Target, a YdhG-like domain-containing protein from Microbacterium sp. SLBN-146: MPETPAMLPSDLPVEVALDRATGPRRAEAEELLTLYRELTGEEPVVWAGRIIGFGEHEYQYESGWSGRSPLLSFAPGAKHHTIYLAHDFSERWPELTARLGPHRASKVCLYLTRLTAVDRDALRTLLENTLAEARAHAR

Starting design, a 70-residue minibinder: MNYLTDDELEDLVREIAEEVGVDFDEVIEDVGGLINYGGARSLSDIARALESDDNPDFQAFARALKRRLQ

Predicted starting complex, target first:
């Protein structure tokens, strides 16, 4: 059985990923798209059929293998927005997550049901921190 | 070089999510983050990371994934 997942950019139209956001989340996903363009200076690319990524960097595993990932990304969805952030962001920047408003978090994902109650400065700072880290790893 | 394609990964995750009774969209989104930002490089890495998560749905998913890797 293959054991190494590949994450690749594609030429799918951005609308394919945006259409996953329904109702009021569609306009919010477009708002995120605008913010991510502003932060990165990059145009959106669809990764893995659902992730809207901005920019790209290579990374190497301890084994010497290399992979590709976007500098910043998010996944629009019917139930929530999935915001990809630096690994362990909640532990690293607890004051930012405390200010953010209602959310759930994993080690790498921030889940936002809606943007309406979200502290936009806190979100922007988390994204800026993630972007800076991704660029530093890119060499 | 043993790669899973995006489609193969999605099919595997969907099959396990249905078996265990957890939300496929939430799991596949987190798996993507583990690969892109969490340093996961294998299905074993993914299972380990999800098992250590506080979310019991991710833990249940991880145990089922580990069974498939045996």
């Amino acid at each position: 059985m293959p054991e190494t997942p590949a994450m690749l950019p594609s030429d799918l139209p951005v609308e394919v990923a945006l259409d996953r956001a329904t109702g009021p989340r569609r306009a919010e996903a477009e708002e995120l798209l605008t913010l991510y363009r502003e932060l990165t200076g990059e145009e959106p690319v669809v990764w893995a059929g659902r992730i809207i990524g901005f920019g790209e960097h290579e990374y190497q595993y301890e084994s010497g293998w290399s992979g590709r990932s976007p500098l910043l990304s998010f996944a629009p969805g019917a139930k929530h927005h999935t915001i990809y952030l630096a690994h362990d962001f909640s532990e690293r920047w607890p004051e930012l997550t405390a200010r953010l408003g209602p959310h759930r978090a994993s080690k790498v994902c921030l889940y936002l049901t809606r943007l309406t109650a979200v502290d936009r400065d806190a979100l922007r700072t988390l994204l800026e921190n993630t972007l800076a880290e991704a660029r530093a790893h890119a060499r | 070089m043993n790669y899973l394609t995006d489609d193969e990964l999605e099919d595997l995750v969907r099959e396990i999510a249905e078996e265990v009774g957890v939300d496929f969209d939430e799991v596949i989104e987190d798996v993507g983050g583990l690969i892109n930002y969490g340093g996961a490089r294998s299905l074993s890495d993914i299972a380990r990371a999800l098992e250590s998560d506080d979310n019991p749905d991710f833990q249940a998913f991880a145990r089922a994934l580990k069974r498939r890797l045996q």

The site combined the target's N-terminal loop with a surface running from Arg50 past Ser69 and Tyr84 to Tyr111. The binder laid its own N-terminus along that loop and its second helix across the surface. All structures and binding outcomes here were computed, and none was measured. Each mutant was compared with the parent, the best design up to that point.

N2R replaced binder Asn2, which lay against target Pro2 and shared a backbone hydrogen bond with target Thr4. Under this mutant, the predicted interaction was essentially unaffected, and the parent stayed. Arg2 lost the proline contact but kept the hydrogen bond, which needs no particular side chain.

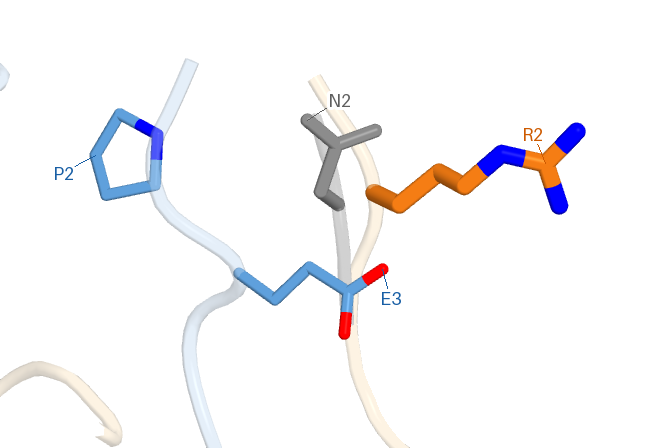
N2R beside target Pro2 and Glu3, with the old side chain gray, the new one orange and target residues blue, as in all the close-ups. Only one of the repeated predictions is pictured each time, with dashes for its possible hydrogen bonds; the description keeps to bonds found in a majority of the models.

In D23S/R68L, binder Asp23 had formed a salt bridge with target Lys79, while binder Arg68 had no lasting contact. With both replacements in place, modelled binding was weaker than the parent's. Ser23 left the target and Leu68 only grazed target Met1. The missing charge pair was a plausible cause, though it was not tested alone.

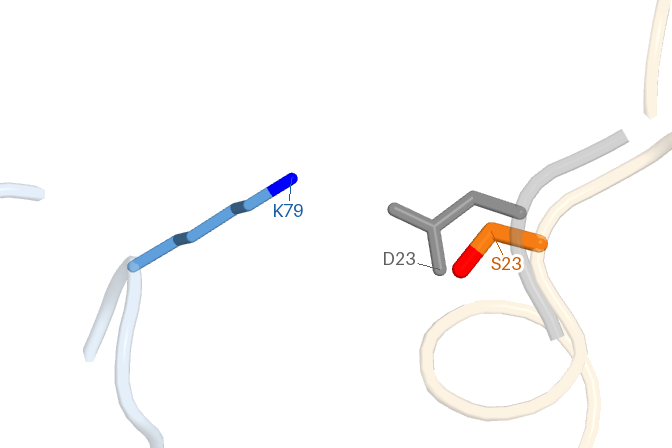
D23S with target Lys79.

L34M/R41Y changed binder Leu34, which rested on target Val108, and Arg41, which lay against target Tyr59 and Tyr61. I read the prediction as a large loss for binding. The mutant could not be placed reliably on the target, so its contacts offered no explanation. It was dropped.

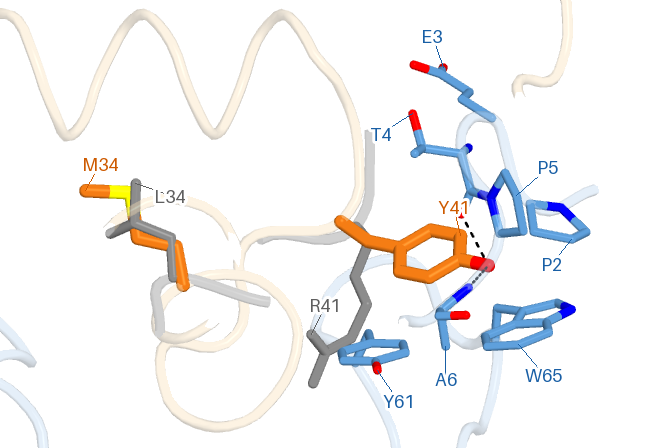
R41Y and L34M with target Pro2 through Ala6, Tyr61 and Trp65.

D6H/I28Y altered binder Asp6, which touched target Ala48, and Ile28, which touched target Arg50. The change seemed to help predicted binding, and this mutant became the parent. His6 kept Ala48, reached target Met7 and made a backbone hydrogen bond with target Ala6. Tyr28 spanned target Met7 and Arg50. Binder Glu29 gained a salt bridge to target Arg20, while Glu10 lost its bridge to Arg50. Fuller burial of Met7 may have helped, but neither replacement could be credited alone.

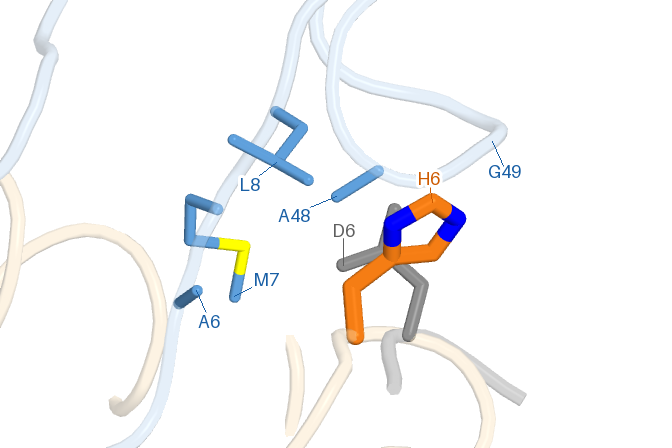
D6H with target Ala6, Met7, Leu8, Ala48 and Gly49.

G33M/Y37F/S52Q came next. Binder Gly33 sat just within reach of target Tyr84 and Val108, and Ser52 hydrogen-bonded to target Lys107. Tyr37 hydrogen-bonded to target Ser73 and the Pro70 backbone, and touched target Tyr84, Val108 and Thr130. Under this mutant, the computed interaction was strongly disfavoured, with no dependable binding position. Crowding at position 33 and removal of the tyrosine hydroxyl were possible causes.

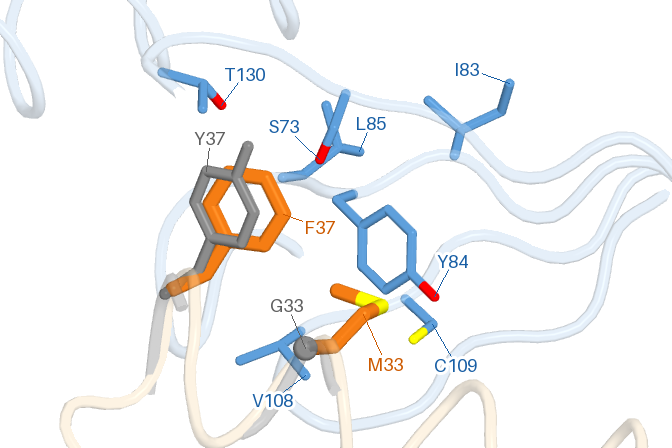
Y37F and G33M laid onto the parent's pose, with target Ser73, Tyr84, Leu85, Val108 and Thr130 among the residues drawn.

F58M replaced a phenylalanine in the binder's fourth helix that only brushed target Ser106 and Tyr111. With it in place, predicted binding was much weaker than the parent's. Met58 made no persistent contact, and binder Glu29 lost its salt bridges to target Arg20 and Arg50, although Glu10 regained Arg50. Since the ring had contributed so little directly, I suspected that it helped hold the second helix in position.

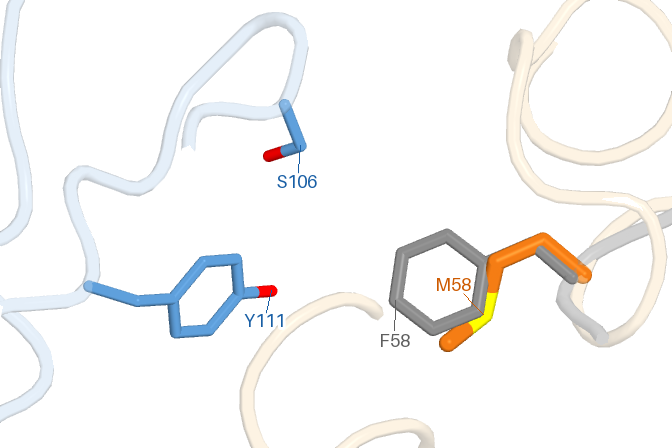
F58M with target Ser106 and Tyr111.

L9I/G33A/N36G involved binder Leu9, on target Pro5; Gly33, near target Tyr84 and Val108; and Asn36, which hydrogen-bonded to target Ser69 and touched Pro70. As I saw it, this was a large predicted loss. No trustworthy complex emerged. A helix-loosening glycine at 36 or even a methyl group at 33 might have been responsible.

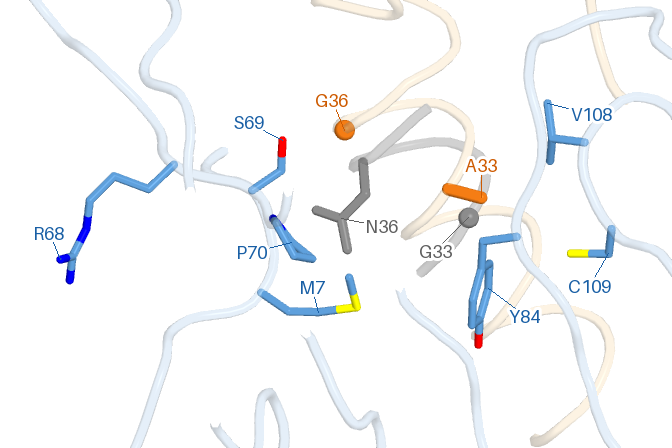
N36G and G33A with target Met7, Ser69, Pro70, Tyr84, Val108 and their neighbours.

N2K/L4F/Y37R changed binder Asn2 and Leu4, whose backbones paired with target Thr4 and, for Leu4, Ala6. It also changed Tyr37, with its bonds to target Pro70 and Ser73. The change appeared to hurt modelled binding. Lys2 and Phe4 lost the backbone pairing. Arg37 bonded to the backbone of target Pro70 and Leu71 but gave up Ser73, Tyr84 and Thr130. Either set of losses could have mattered, and the parent stayed.

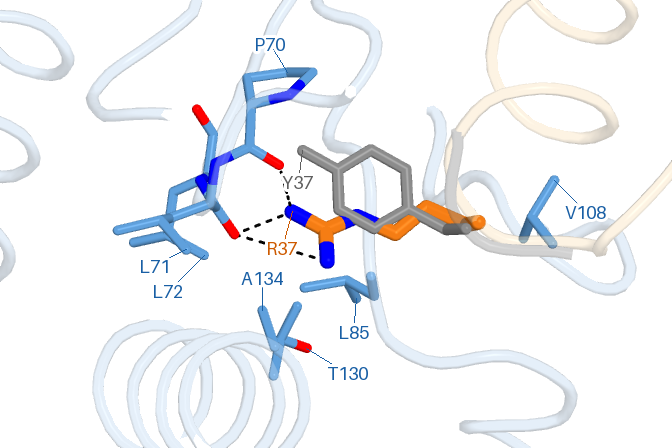
Y37R with target Pro70, Leu71, Leu72, Leu85, Val108, Thr130 and Ala134.

In E10Q/E29Q/F58Y, binder Glu10 had been marginally in touch with target Arg50, and Phe58 with target Ser106 and Tyr111. Glu29 had bridged target Arg20 and Arg50 and hydrogen-bonded to target Thr82 and Tyr84. Under this mutant, interaction was predicted to be strongly disfavoured. Gln29 kept the hydrogen bonds but lost both salt bridges, Gln10 remained peripheral, and Tyr58 gained a bond to target Tyr111. Removing negative charge beside two arginines was a likely cause, although position 58 had already proved sensitive.

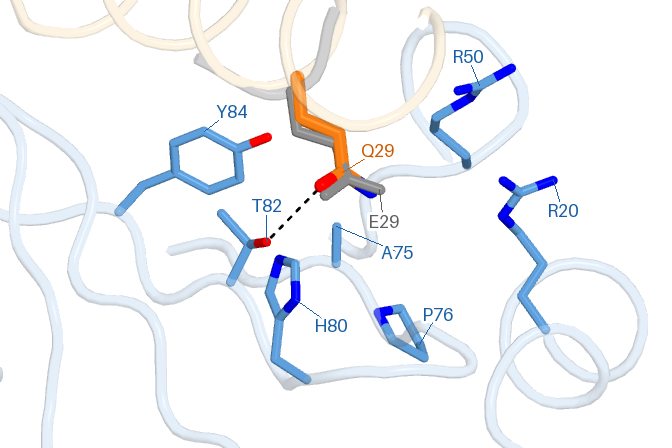
E29Q with target Arg20, Arg50, Ala75, Pro76, His80, Thr82 and Tyr84.

N36F replaced binder Asn36, the neighbour of target Ser69 and Pro70. With N36F in place, computed binding was stronger, and the mutant became the parent. Phe36 kept both neighbours, hydrogen-bonded to Ser69 through its backbone, and also reached target Met7, Trp47 and Ile51. The ring apparently filled a hydrophobic pocket that asparagine had been too small and polar to use. This gain belonged to a single replacement.

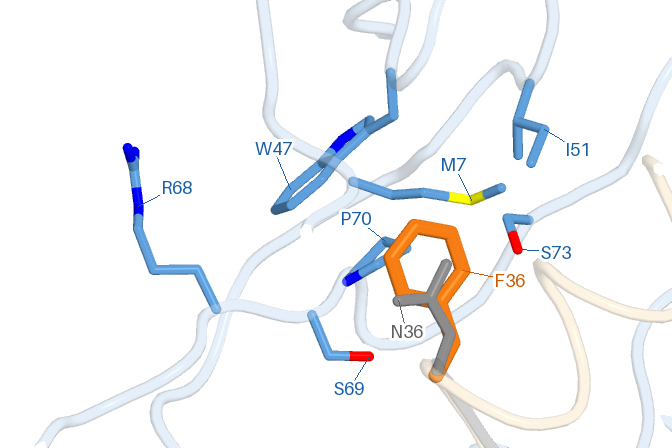
N36F with target Met7, Trp47, Ile51, Arg68, Ser69, Pro70 and Ser73.

N2D/E26A/Y37F altered binder Asn2, by now only loosely near target Glu3 and Thr4; Glu26, which bridged to target Arg104 and touched Tyr111; and Tyr37, still bonded to target Pro70 and Ser73. I read the result as a predicted loss. Asp2 met target Pro2, while Ala26 lost the bridge and most of its Tyr111 contact. Phe37 nestled against target Tyr84, Leu85 and Thr130 without hydrogen bonds, and binder Asp23 lost target Lys79. Nonpolar contact seemed not to repay these polar losses.

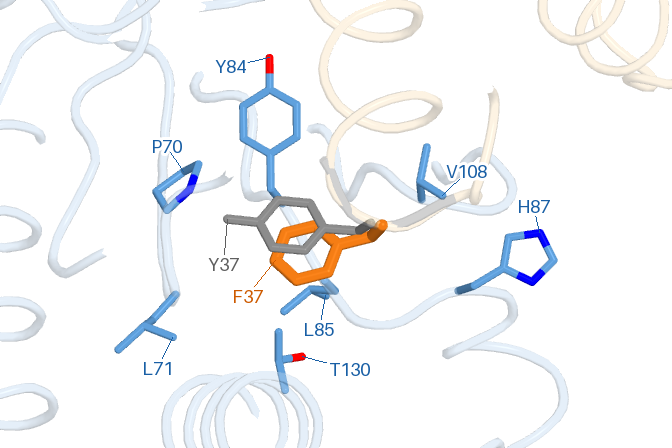
Y37F with target Pro70, Leu71, Tyr84, Leu85, His87, Val108 and Thr130.

Y28F/E29Y/F36D changed binder Tyr28, on target Met7 and Arg50; Glu29, paired with target Arg20 and Arg50; and Phe36, in its pocket. The change seemed to hurt predicted binding badly. Phe28 kept the same partners, but Tyr29 traded two salt bridges for a hydrogen bond to Arg20, and Asp36 touched only target Ser69. Backbone bonds to target Ala6 also disappeared. The emptied pocket and lost charge pairing probably both counted.

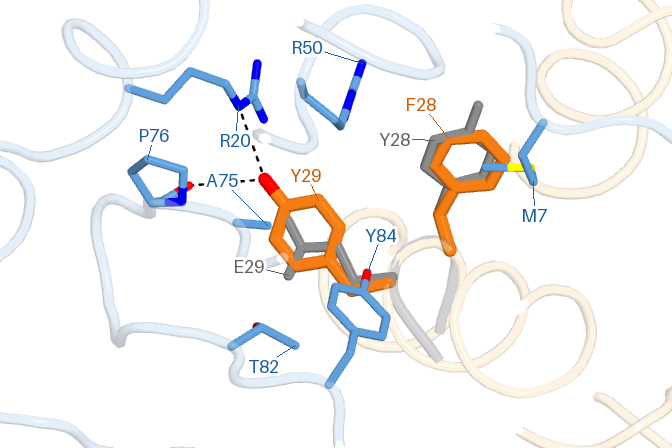
E29Y and Y28F with target Met7, Arg20, Arg50, Ala75, Pro76, Thr82 and Tyr84.

F36G/Y37Q/R41Q replaced the binder's pocket-filling Phe36, the Tyr37 bonded to target Pro70 and Ser73, and the Arg41 lying on target Tyr59 and Tyr61. Under this mutant, the modelled interaction was strongly disfavoured. Gly36 scarcely reached the target, Gln37 touched target Tyr84, Leu85 and Val108 without hydrogen bonds, and Gln41 kept only Tyr61. Losing two adjacent rings probably removed much of the interface's core.

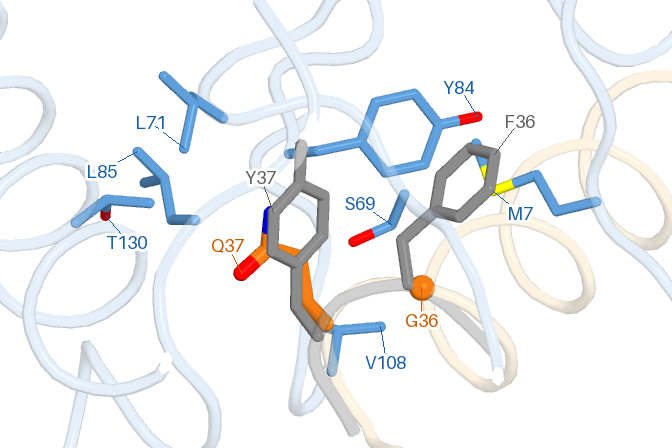
Y37Q and F36G with target Met7, Ser69, Leu71, Tyr84, Leu85, Val108 and Thr130.

L4M/H6S/E26L involved binder Leu4, backbone-paired with target Thr4 and Ala6; His6, on target Ala6, Met7 and Ala48; and Glu26, on target Arg104 and Tyr111. With these in place, predicted binding was stronger, and the mutant became the parent. Met4 kept the pairing and added target Met1 and Pro2. Ser6 kept Ala48 and hydrogen-bonded to the target Leu8 backbone. Leu26 stayed on Tyr111 without the salt bridge, so that charge pair was dispensable here. A closer fit to the target's N-terminal loop may have supplied the gain, but the three were not separated.

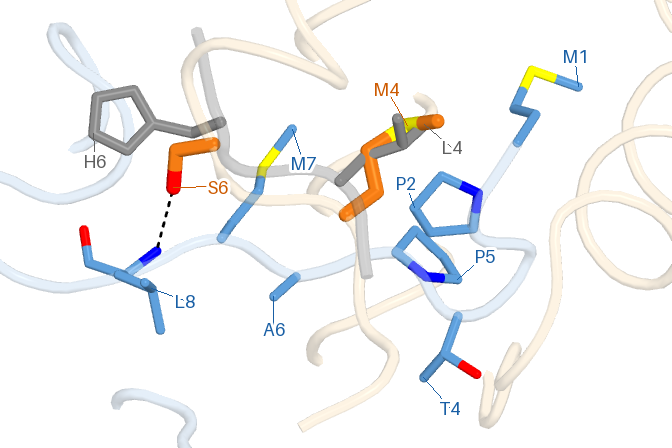
L4M and H6S with target Met1, Pro2 and Thr4 through Leu8.

N2R was applied to this new parent, where binder Asn2 only skimmed target Pro2 and Thr4. I saw it as a non-event for predicted binding and it was not carried forward. Arg2 settled against Pro2, a contact apparently too peripheral to matter.

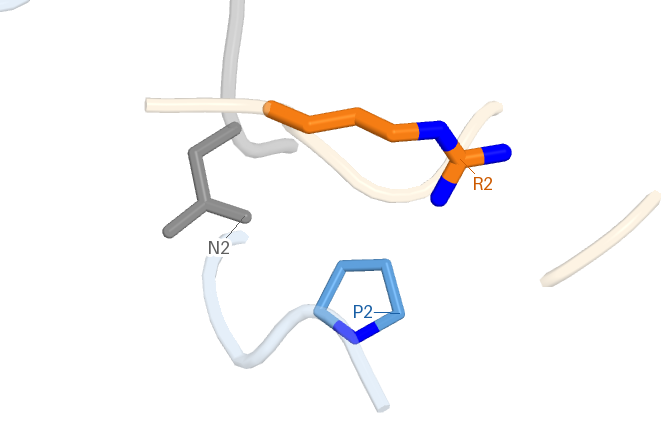
N2R with target Pro2.

Y3K/S6H/I35L changed binder Tyr3, which covered target Thr4, Ala6 and Trp65; Ser6, bonded to target Leu8; and Ile35, on target Pro5. The change appeared to hurt computed binding. Lys3 kept only Trp65, and His6 exchanged the Leu8 bond for its earlier contacts. Leu35 added target Met7 and Tyr59, while binder Arg41 lost Tyr59. Histidine at 6 had served in earlier parents, so the missing Tyr3 ring was at least as plausible a cause.

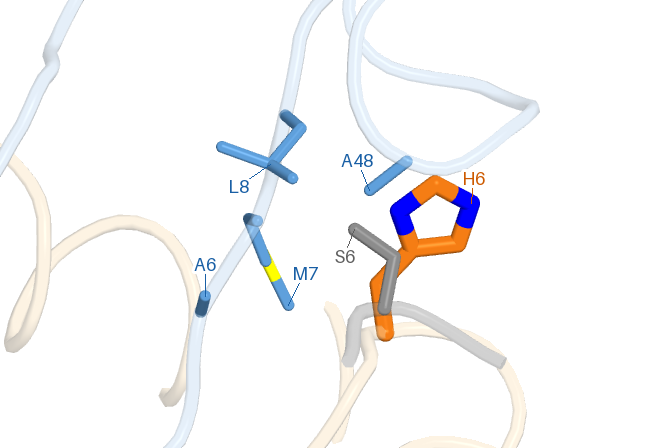
S6H with target Ala6, Met7, Leu8 and Ala48.

In N2R/L26E/G32A, binder Asn2 had been at the fringe near target Pro2, Leu26 on target Tyr111, and Gly32 just short of target Met7, Ile51 and Tyr84. Under this mutant, the predicted interaction was disfavoured. Arg2 touched Pro2, Glu26 restored the bridge to target Arg104, and Ala32 pressed on Met7. Binder Tyr37 and Ile46 lost target Thr130 and Pro5, respectively. N2R alone had been neutral, which pointed to position 26 or 32; the added methyl may have nudged the helix outward.

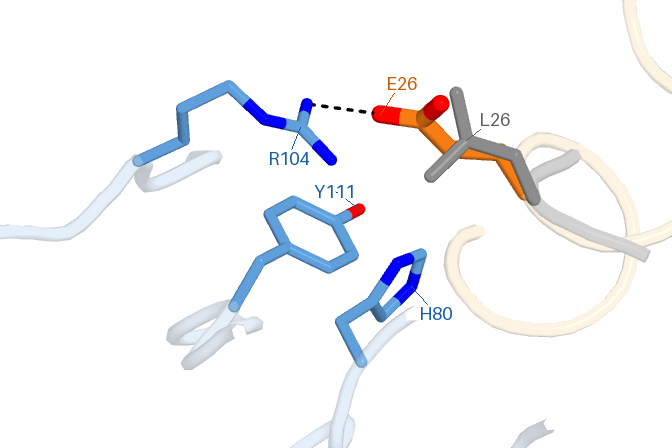
L26E with target His80, Arg104 and Tyr111.

S44R replaced a serine in the binder's third helix that had no regular target partner. With it in place, modelled binding was about the same, and the parent stayed. Arg44 formed a salt bridge with target Glu3, but such a pair on a probably exposed loop may gain little over contact with water.

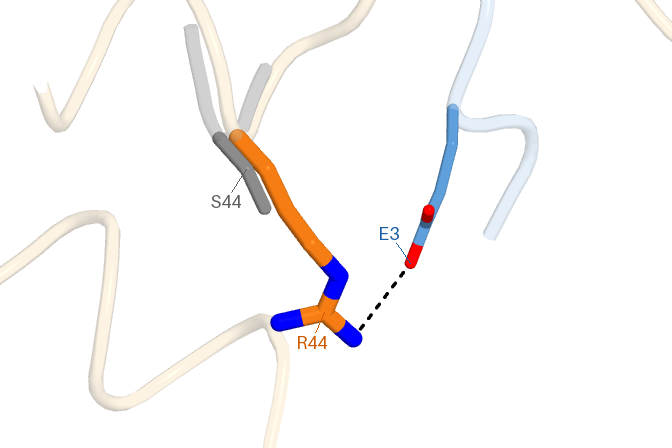
S44R with target Glu3.

The best design was therefore the L4M/H6S/E26L mutant, which differed from the start by L4M/D6S/E26L/I28Y/N36F. It was predicted to bind far better than the starting design, with a confidently modelled interface.

Final design: MNYMTSDELEDLVREIAEEVGVDFDLVYEDVGGLIFYGGARSLSDIARALESDDNPDFQAFARALKRRLQ

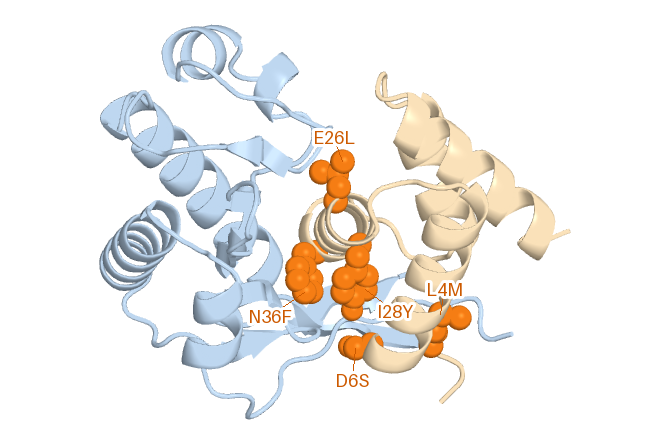
The whole final complex, with the target pale blue, the binder pale orange and the side chains that differ from the start as orange spheres.

The predictions favoured a binder that filled the pocket of target Met7, Trp47, Ile51 and Pro70 with a large hydrophobic side chain, here Phe36. They also favoured tyrosine at binder position 37, its hydroxyl suited to target Ser73 and its ring to Tyr84, and acidic side chains, notably Glu29, facing target Arg20 and Arg50. Evidence for these two came from combined replacements, as did that for Tyr28 over target Met7 and Arg50 and for Leu26 on target Tyr111. Along the target's N-terminal loop, the preferred design paired backbones at binder position 4, with Tyr3, Met4 and Ser6 supplying side-chain contacts.

The predictions argued against replacing binder Phe58, despite its slight contact, and against putting glycine or aspartate at 36. Every mutant that enlarged binder Gly32 or Gly33, or replaced Asp23 or Arg41, also fared worse, though always alongside other replacements. Adding positive charge at the rim, at binder position 2 or 44, brought no predicted benefit.